Side-chain swaps in a minibinder against a cupin type-2 domain

The starting design was a 93-residue minibinder set against a cupin type-2 domain-containing protein from Actinomycetes. Every structure and binding outcome here was computed, and none was measured.

Target sequence: MPAPQAIVAPQGGRAQRGITRERAGSRQLCLSRLVIPPLTTEQAHLHADHESAIYILSGEIEVRHGPELAEVTVARAGDFVYIPPSVPHQPINRSPTQEVVVLAARTDPHDVESLVLLPDPQN

Starting binder: GIDYENATAKLLEVPYMKKTLLIFQLEWESYDEELNRGYLSVANVIIGVDKDGNAKVLSAYVITGSDNPYYEYKRRPLTEEEIIRTIETVLSR

A model of the two together, with the target as the first chain:
């Protein structure tokens, strides 16, 4: 299946929704290529009842996670990241020049069906 | 509008930033026959409960996507009536 045009994802960054129910008839999963531009902080979010498996194609990503976003995982090209269901997380690309590119699989056939964008903790 | 009768309902309790978030979610599909286009919509009402038990609505919105892979997601806030009815619908399930 050819790569679709990239669109702006609700939490930030750009997404190519490669495999979804809408595109491929998948029943339980999706697969997307995500691009997080230099110096980009995504909105904190979680995926209700759905887990994610992520492979880093290029760049280095910081993922803050947990109830206070205080746990930090740093992943770079060649690394795998697992995000459990319903856990708050916030990806951050701190590089001033290098974009981050990942493949993200999720147990959500629509990619965003389970998405919960979390409020700014200061307000 | 929100399909309260047919939506799939979820209630989540999530610790977040020293609060407990109560997240009331409705998900539904719809179809526009003129455009021959299907939509998937998710409404989230997020209530924060602080350690003293004070509750308030922190965020309430709908995100809508489409079976068209080039469709830009749309986000809109919920009205007060929609917030109340979303909470009631989720609790009734």
């Amino acid at each position: 299946m050819p790569a679709p045009q990239a669109i702006v994802a609700p939490q930030g960054g750009r997404a190519q929704r490669g495999i979804t129910r809408e595109r491929a008839g998948s029943r339980q999963l999706c697969l997307s290529r995500l691009v997080i531009p230099p110096l980009t902080t995504e909105q904190a979010h979680l995926h209700a009842d759905h887990e994610s498996a992520i492979y880093i194609l290029s760049g280095e990503i910081e993922v803050r996670h947990g109830p206070e976003l205080a746990e930090v995982t740093v992943a770079r090209a060649g690394d795998f990241v697992y995000i459990p269901p319903s856990v708050p997380h916030q990806p951050i690309n701190r590089s001033p020049t290098q974009e981050v590119v990942v493949l993200a699989a999720r147990t959500d056939p629509h990619d965003v069906e389970s998405l919960v964008l979390l409020p700014d903790p200061q307000n | 509008g929100i399909d309260y009768e047919n939506a799939t309902a979820k209630l989540l309790e999530v610790p977040y930033m020293k609060k407990t978030l109560l997240i009331f979610q409705l998900e539904w599909e719809s179809y526009d026959e003129e455009l021959n286009r299907g939509y998937l919509s998710v409404a989230n009402v997020i209530i924060g409960v602080d350690k003293d038990g004070n509750a308030k609505v922190l965020s309430a919105y709908v995100i809508t996507g489409s079976d068209n892979p080039y469709y830009e997601y749309k986000r809109r806030p919920l009205t007060e009536e929609e917030i109340i009815r979303t909470i009631e619908t989720v609790l009734s399930r």

The binder laid its strands along target residues Glu113 to Pro119. Binder Tyr16 rested among target Leu69, Pro88, Leu118 and Pro119, while a loop bearing binder Tyr70 and Tyr73 covered the target's N-terminal stretch. Below, residues belong to the binder unless marked as the target's.

1. Entry for E29K+L40H+Y73H. Predicted verdict: a badly impaired binder. Tyr73 had covered target Ile7, Pro10, Arg17 and Val112, whereas the smaller histidine met only target Leu117. Neither Lys29 nor His40 held a steady contact, so the blame could not be placed on one swap.

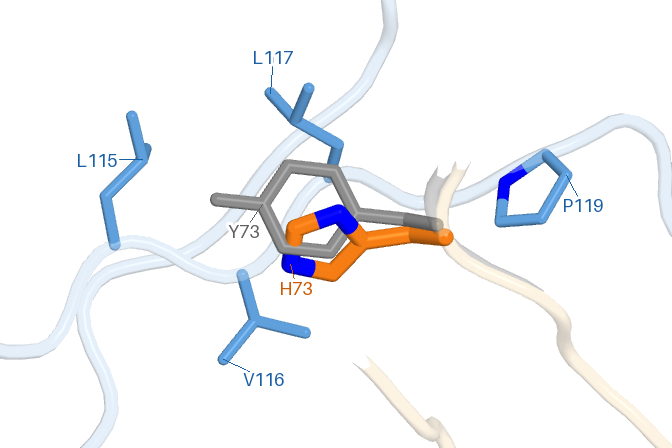
Y73H near target Leu117 and Pro119, with the old binder laid onto the new pose, the old side chain gray, the new orange and target residues blue. These views use one predicted model apiece and draw its polar contacts as dashes; some don't hold up in repeat predictions, and the text doesn't count them.

2. The predicted outcome of Y16A+Q25R+D67N was a large loss of binding. Alanine reached only target Pro67, giving up the tyrosine's largely nonpolar site and its hydrogen bond to the target Pro119 backbone. Arg25 gained backbone bonds to target Glu113 and Leu115, apparently too little compensation, and Asn67 stayed against target Glu22.

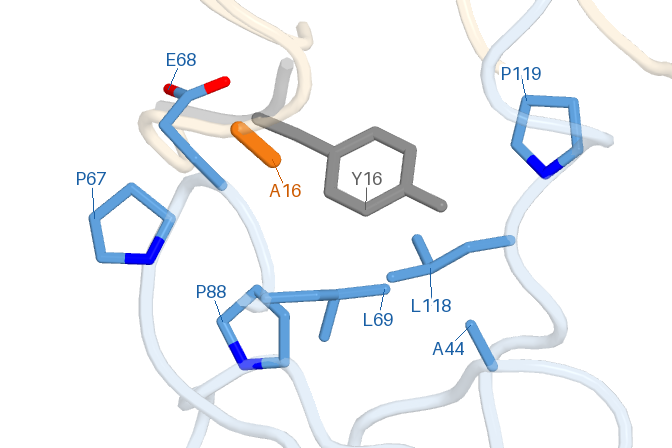
Y16A among target Pro67, Leu69, Pro88 and Pro119.

3. Carrying E27T+L40H, the binder was predicted to bind more strongly, and it became the current lead. On strand 2, threonine kept the contact with target Glu113 without glutamate's like charge, plausibly easing repulsion. On strand 3, His40 stayed against target His110 and hydrogen-bonded to target Glu22. Gln25 also gained a bond to the target Ser114 backbone.

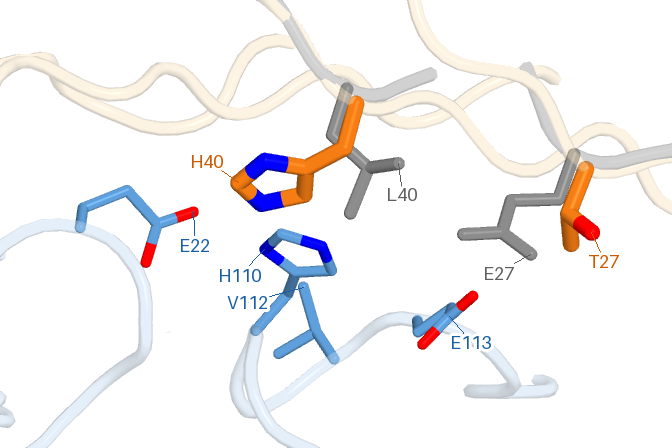
L40H and E27T beside target Glu22, His110 and Glu113.

4. K18Q+E29D+I63P was modeled and appeared to impair binding severely. Ile63 on strand 4 had nestled against target Pro10 and Leu117, and proline, which suits strands poorly, lost both. The shorter Asp29 dropped a hydrogen bond to target His110, while Gln18 met target Glu68 through a backbone bond.

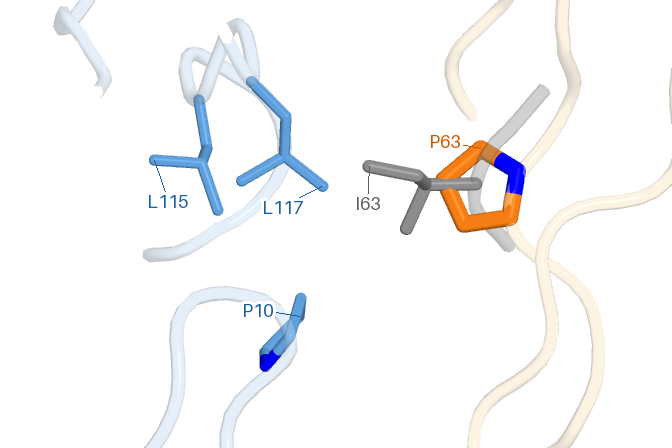
I63P near target Pro10, Leu115 and Leu117.

5. N44D+Y61Q+Y73E rendered the binder far less potent in the prediction. Asp44, lacking a side-chain donor, lost the bond to the target Leu115 backbone, and Gln61 gave up the tyrosine's bond to target Leu117. Glu73 formed a salt bridge with target Arg17 but left target Ile7 and Val112, suggesting that charge pairing was a poor substitute for the ring.

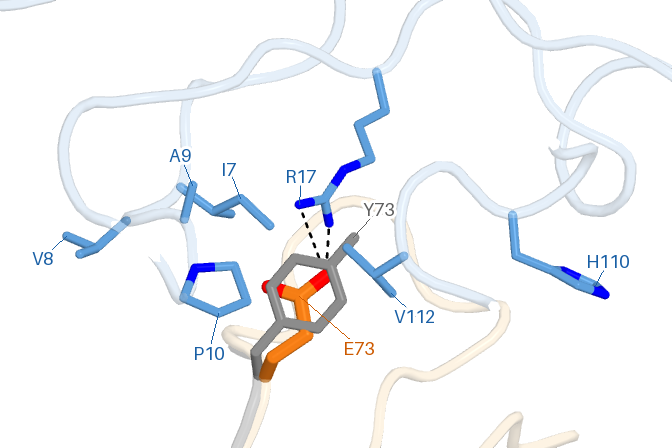
Y73E with target Ile7, Pro10, Arg17 and Val112.

6. In silico, L21Y+N44R+Y71R lowered affinity. The long Arg44 bonded to the target backbone at Glu113 instead of Leu115, and Arg71 lost a backbone bond to target Arg17. Tyr21 gained contact with target Pro119, but Gln25 came away from target Ser114.

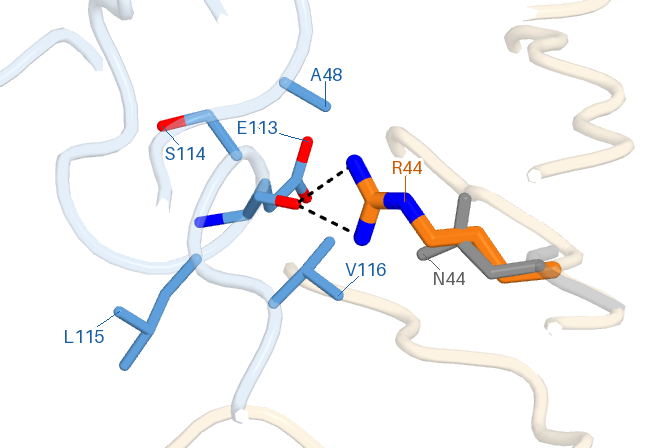
N44R along target Glu113 to Val116, with the old binder laid onto the new pose.

7. Entry for Y16K+P69Y. Predicted verdict: a greatly impaired binder. Lys16 lay against acidic target Glu68, abandoning the leucines and prolines, and neighboring Val14 and Pro15 lost contacts too. In the loop, Tyr69 only grazed target Gln5, where proline had engaged target Arg17 and Arg23.

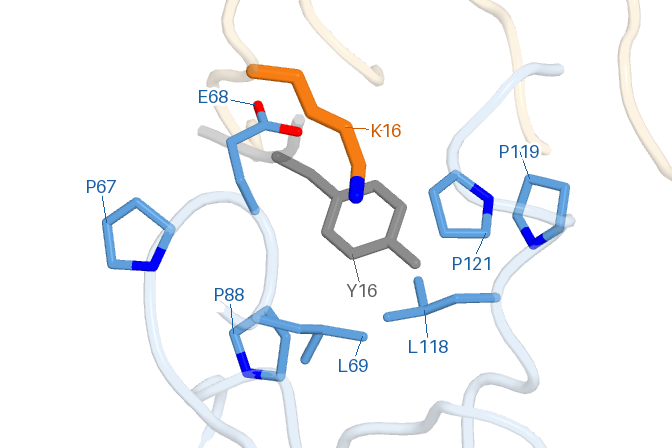
Y16K near target Glu68, Leu69, Pro88 and Pro119.

8. The computed outcome of I63L+Y70L+E72D was a large loss of binding. The original residues had met target Pro10 and Leu117, Gln5, and Ile7 and Val8, respectively. The candidate could not be placed reliably on the target, so contacts could not explain the failure of these modest-looking swaps.

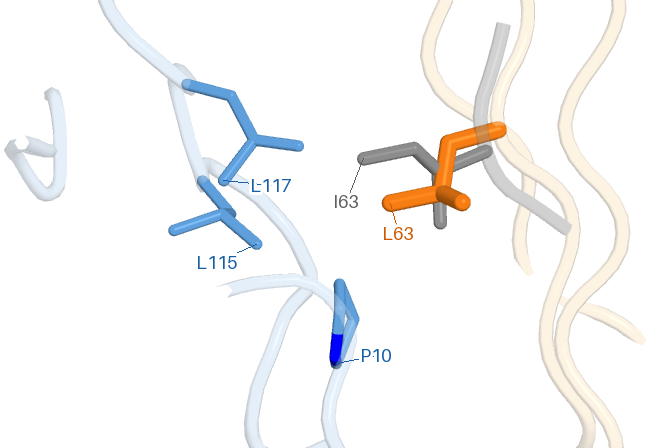
I63L near target Pro10 and Leu117, with the variant laid onto the earlier design's pose.

9. With L12Y+P15I+L58G, the binder was predicted to be much weaker than the current lead. On strand 1, Tyr12 added target Asp49 to its contact with target Ala48, and Ile15 kept target Pro67. Gly58 had no side chain to cover target Pro119 and may also have loosened strand 4.

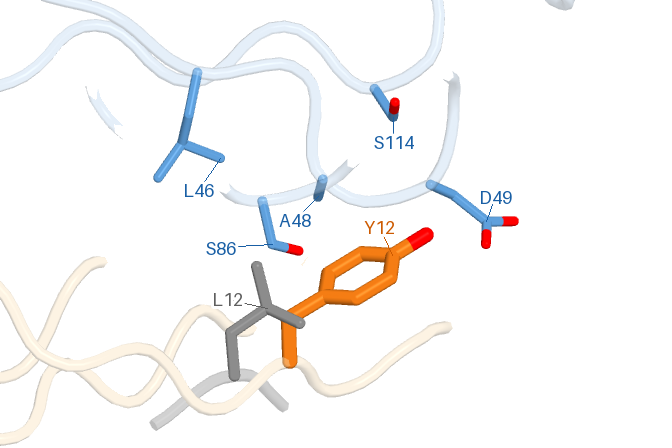
L12Y beside target Ala48 and Asp49.

10. H40F+V49I, as modeled, appeared to leave binding unaffected, and the current lead stood. Phe40 rested against target Glu22 and His110 without histidine's hydrogen bond, suggesting that bond was dispensable. Position 49 had no steady target contact before or after.

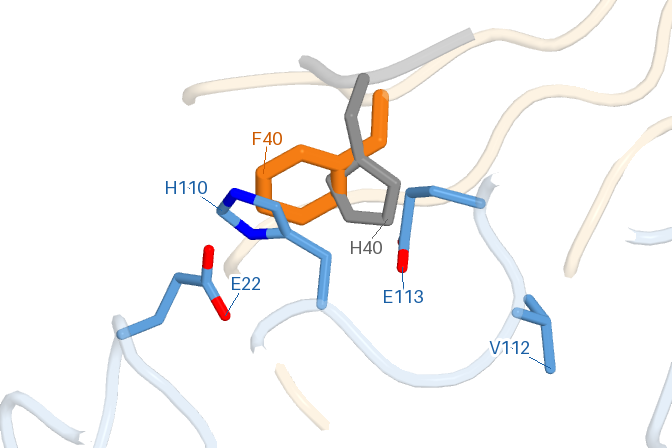
H40F with target Glu22 and His110.

11. Y16D+N44F made the predicted binding far weaker. The small, charged Asp16 touched only target Gly66, and although Met17 moved onto target Pro88 and Leu118, it lost its backbone bond to target Pro67. Phe44 could not reproduce asparagine's hydrogen bond and only brushed the target strand.

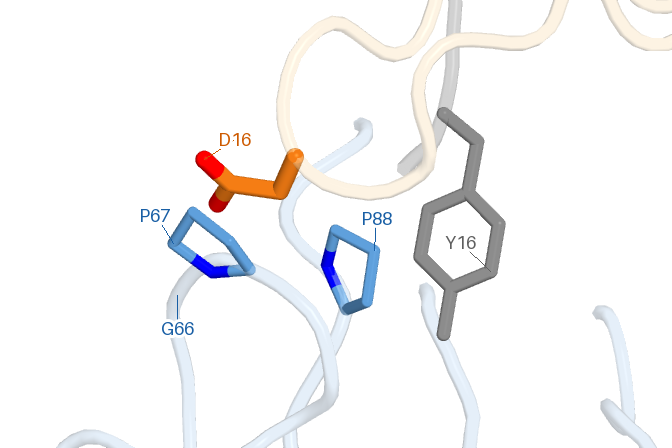
Y16D near target Gly66, Pro67 and Pro88, with the old binder laid onto the new pose.

12. In silico, K19T+Q25N+E72V reduced affinity. Each swap removed a hydrogen bond to the target's backbone, at Asn123, Ser114 and Val8, respectively. Asn25 kept the amide but was probably too short to reach, and Val72 also left target Ile7.

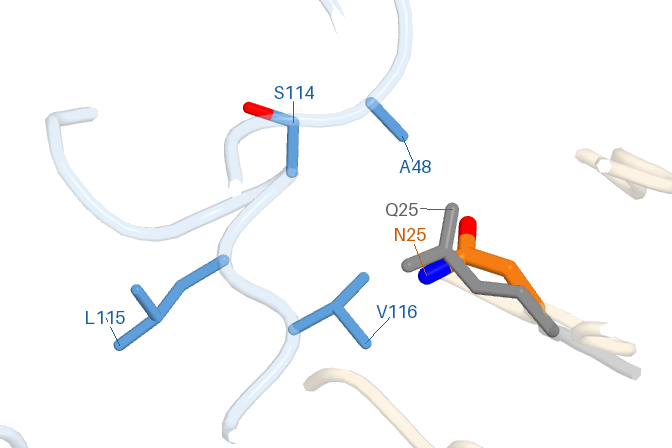
Q25N near target Ser114 and Val116.

13. Entry for H40F+D67E. Predicted verdict: an equivalent binder, not carried forward. Phenylalanine again stood in for histidine, this time against target His110, Val112 and Glu113. Glu67 kept the negative charge and made only glancing contact with target Glu22.

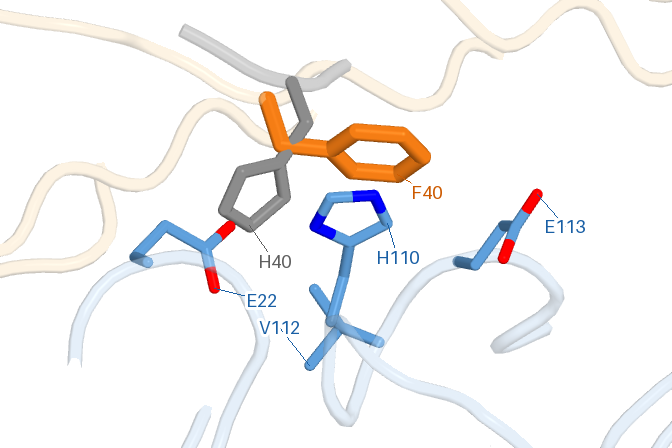
H40F against target His110, Val112 and Glu113.

14. The predicted outcome of Y16I+N44I was a steep loss of binding. Ile16 reached target Glu68 and Leu69 but not Pro88, Leu118 or Pro119, so nonpolar character alone seemed insufficient. Ile44 kept contact with target Val116 but lost the bond to target Leu115.

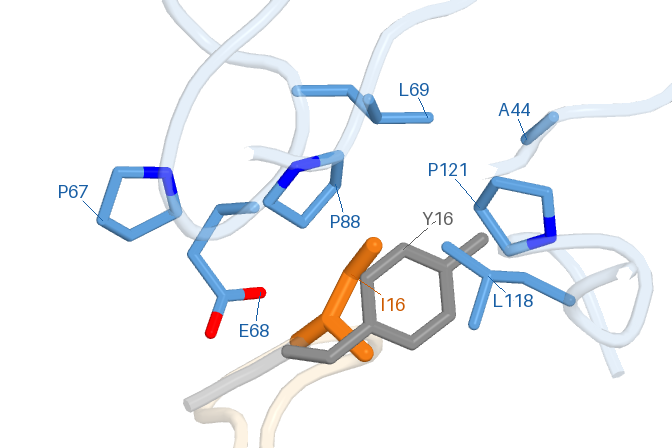
Y16I among target Glu68, Leu69, Pro88 and Leu118.

15. Carrying Y70N+R75K+I84K, the binder was predicted to be stronger, and it became the current lead. Asn70 kept the contact with target Gln5 and added a bond to its backbone, while Pro69 settled against target Pro4. Lys75 traded a bond to target Gln43 for contact with target Leu117. Helix position 84 remained without steady target contact. The snugger loop was a plausible cause, though no swap was tested alone.

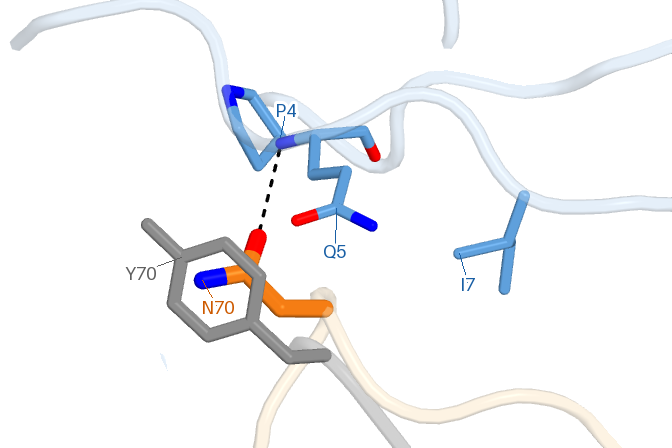
Y70N beside target Pro4, Gln5 and Ile7.

16. What was modeled here was T27L+D67E+Y73F, and it appeared to leave binding unchanged, so the current lead stayed. Phe73 kept all the tyrosine's packing while losing its bonds to target Arg17 and Asp111, suggesting that the ring mattered more than the hydroxyl. Leu27, uncharged like threonine, still met target Glu113, and Glu67 remained near the like charge of target Glu22.

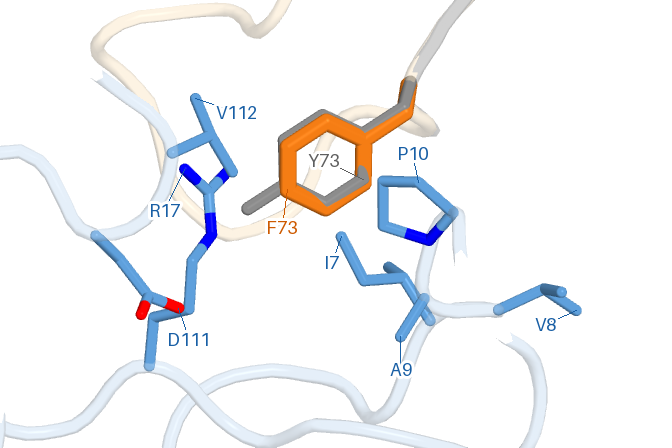
Y73F among target Ile7, Pro10, Arg17 and Asp111.

17. V14I+Y73R rendered the binder much less potent in the model. Ile14 preserved valine's contacts with target Leu46 and Pro88, making Arg73 the likelier cause. It bonded to the target Asp111 backbone but left target Ile7, Ala9 and Arg17, and nearby loop residues lost contacts as well.

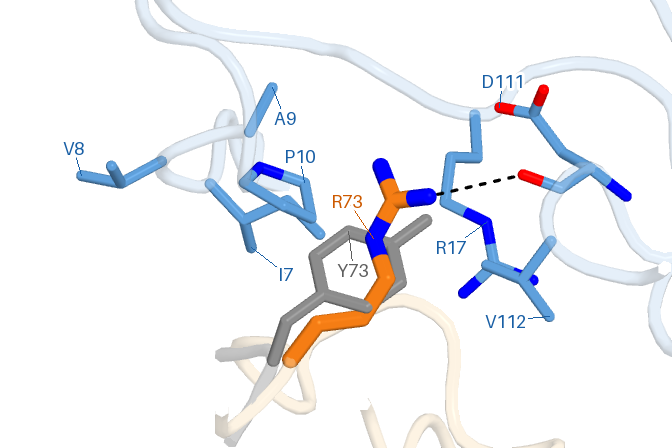
Y73R with target Ile7, Pro10, Arg17 and Asp111.

18. In silico, E29D+H40M did not alter affinity, and the current lead was kept. Asp29 lost the bond to target His110 at no evident cost, while the flexible Met40 lay against target Glu22 and His110. Position 40 apparently did not need a ring.

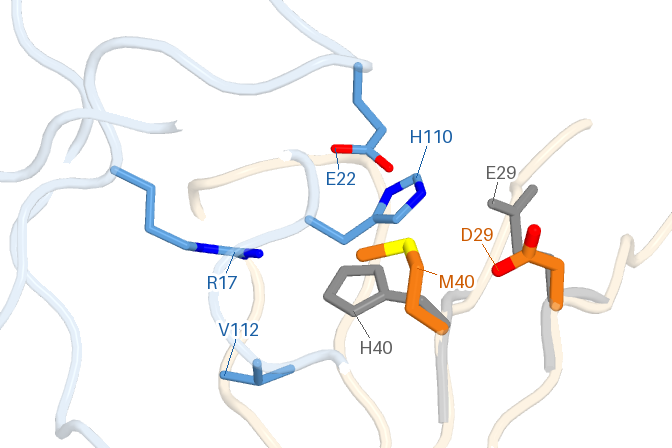
H40M and E29D near target Glu22 and His110.

The best design was candidate 15, carrying E27T+L40H+Y70N+R75K+I84K. It was predicted to bind far better than the start, with a confidently modeled interface.

Final binder: GIDYENATAKLLEVPYMKKTLLIFQLTWESYDEELNRGYHSVANVIIGVDKDGNAKVLSAYVITGSDNPNYEYKKRPLTEEEIKRTIETVLSR

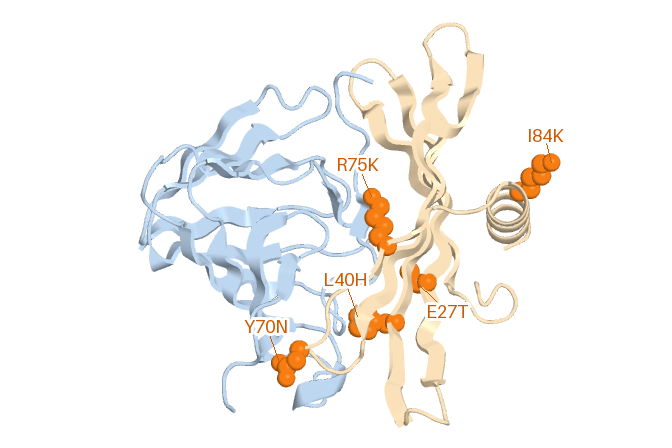
The final complex, with the target pale blue, the binder pale orange and side chains that differ from the start as orange spheres.

Although swaps were only tested in groups, the predictions favored two aromatic anchors on the binder. One was Tyr16, filling the site formed by target Leu69, Pro88, Leu118 and Pro119. The other was tyrosine or phenylalanine at 73, spanning target Ile7, Pro10, Arg17 and Val112. Every candidate with a smaller or charged residue at either position fared far worse.

Between the anchors, the predictions favored keeping Leu58 and Ile63 as nonpolar cover for target prolines. They also favored side chains of the right length to hydrogen-bond with the target's backbone: Gln25, Asn44 and Tyr61 along the strand contact, and Asn70 and Glu72 in the loop. Position 27 seemed best left uncharged beside target Glu113, while position 40 accepted histidine, phenylalanine or methionine. The changes to avoid, on these predictions, were proline or glycine at the strand 4 contacts, losing those backbone bonds, and trading an anchor's broad packing for a single polar contact.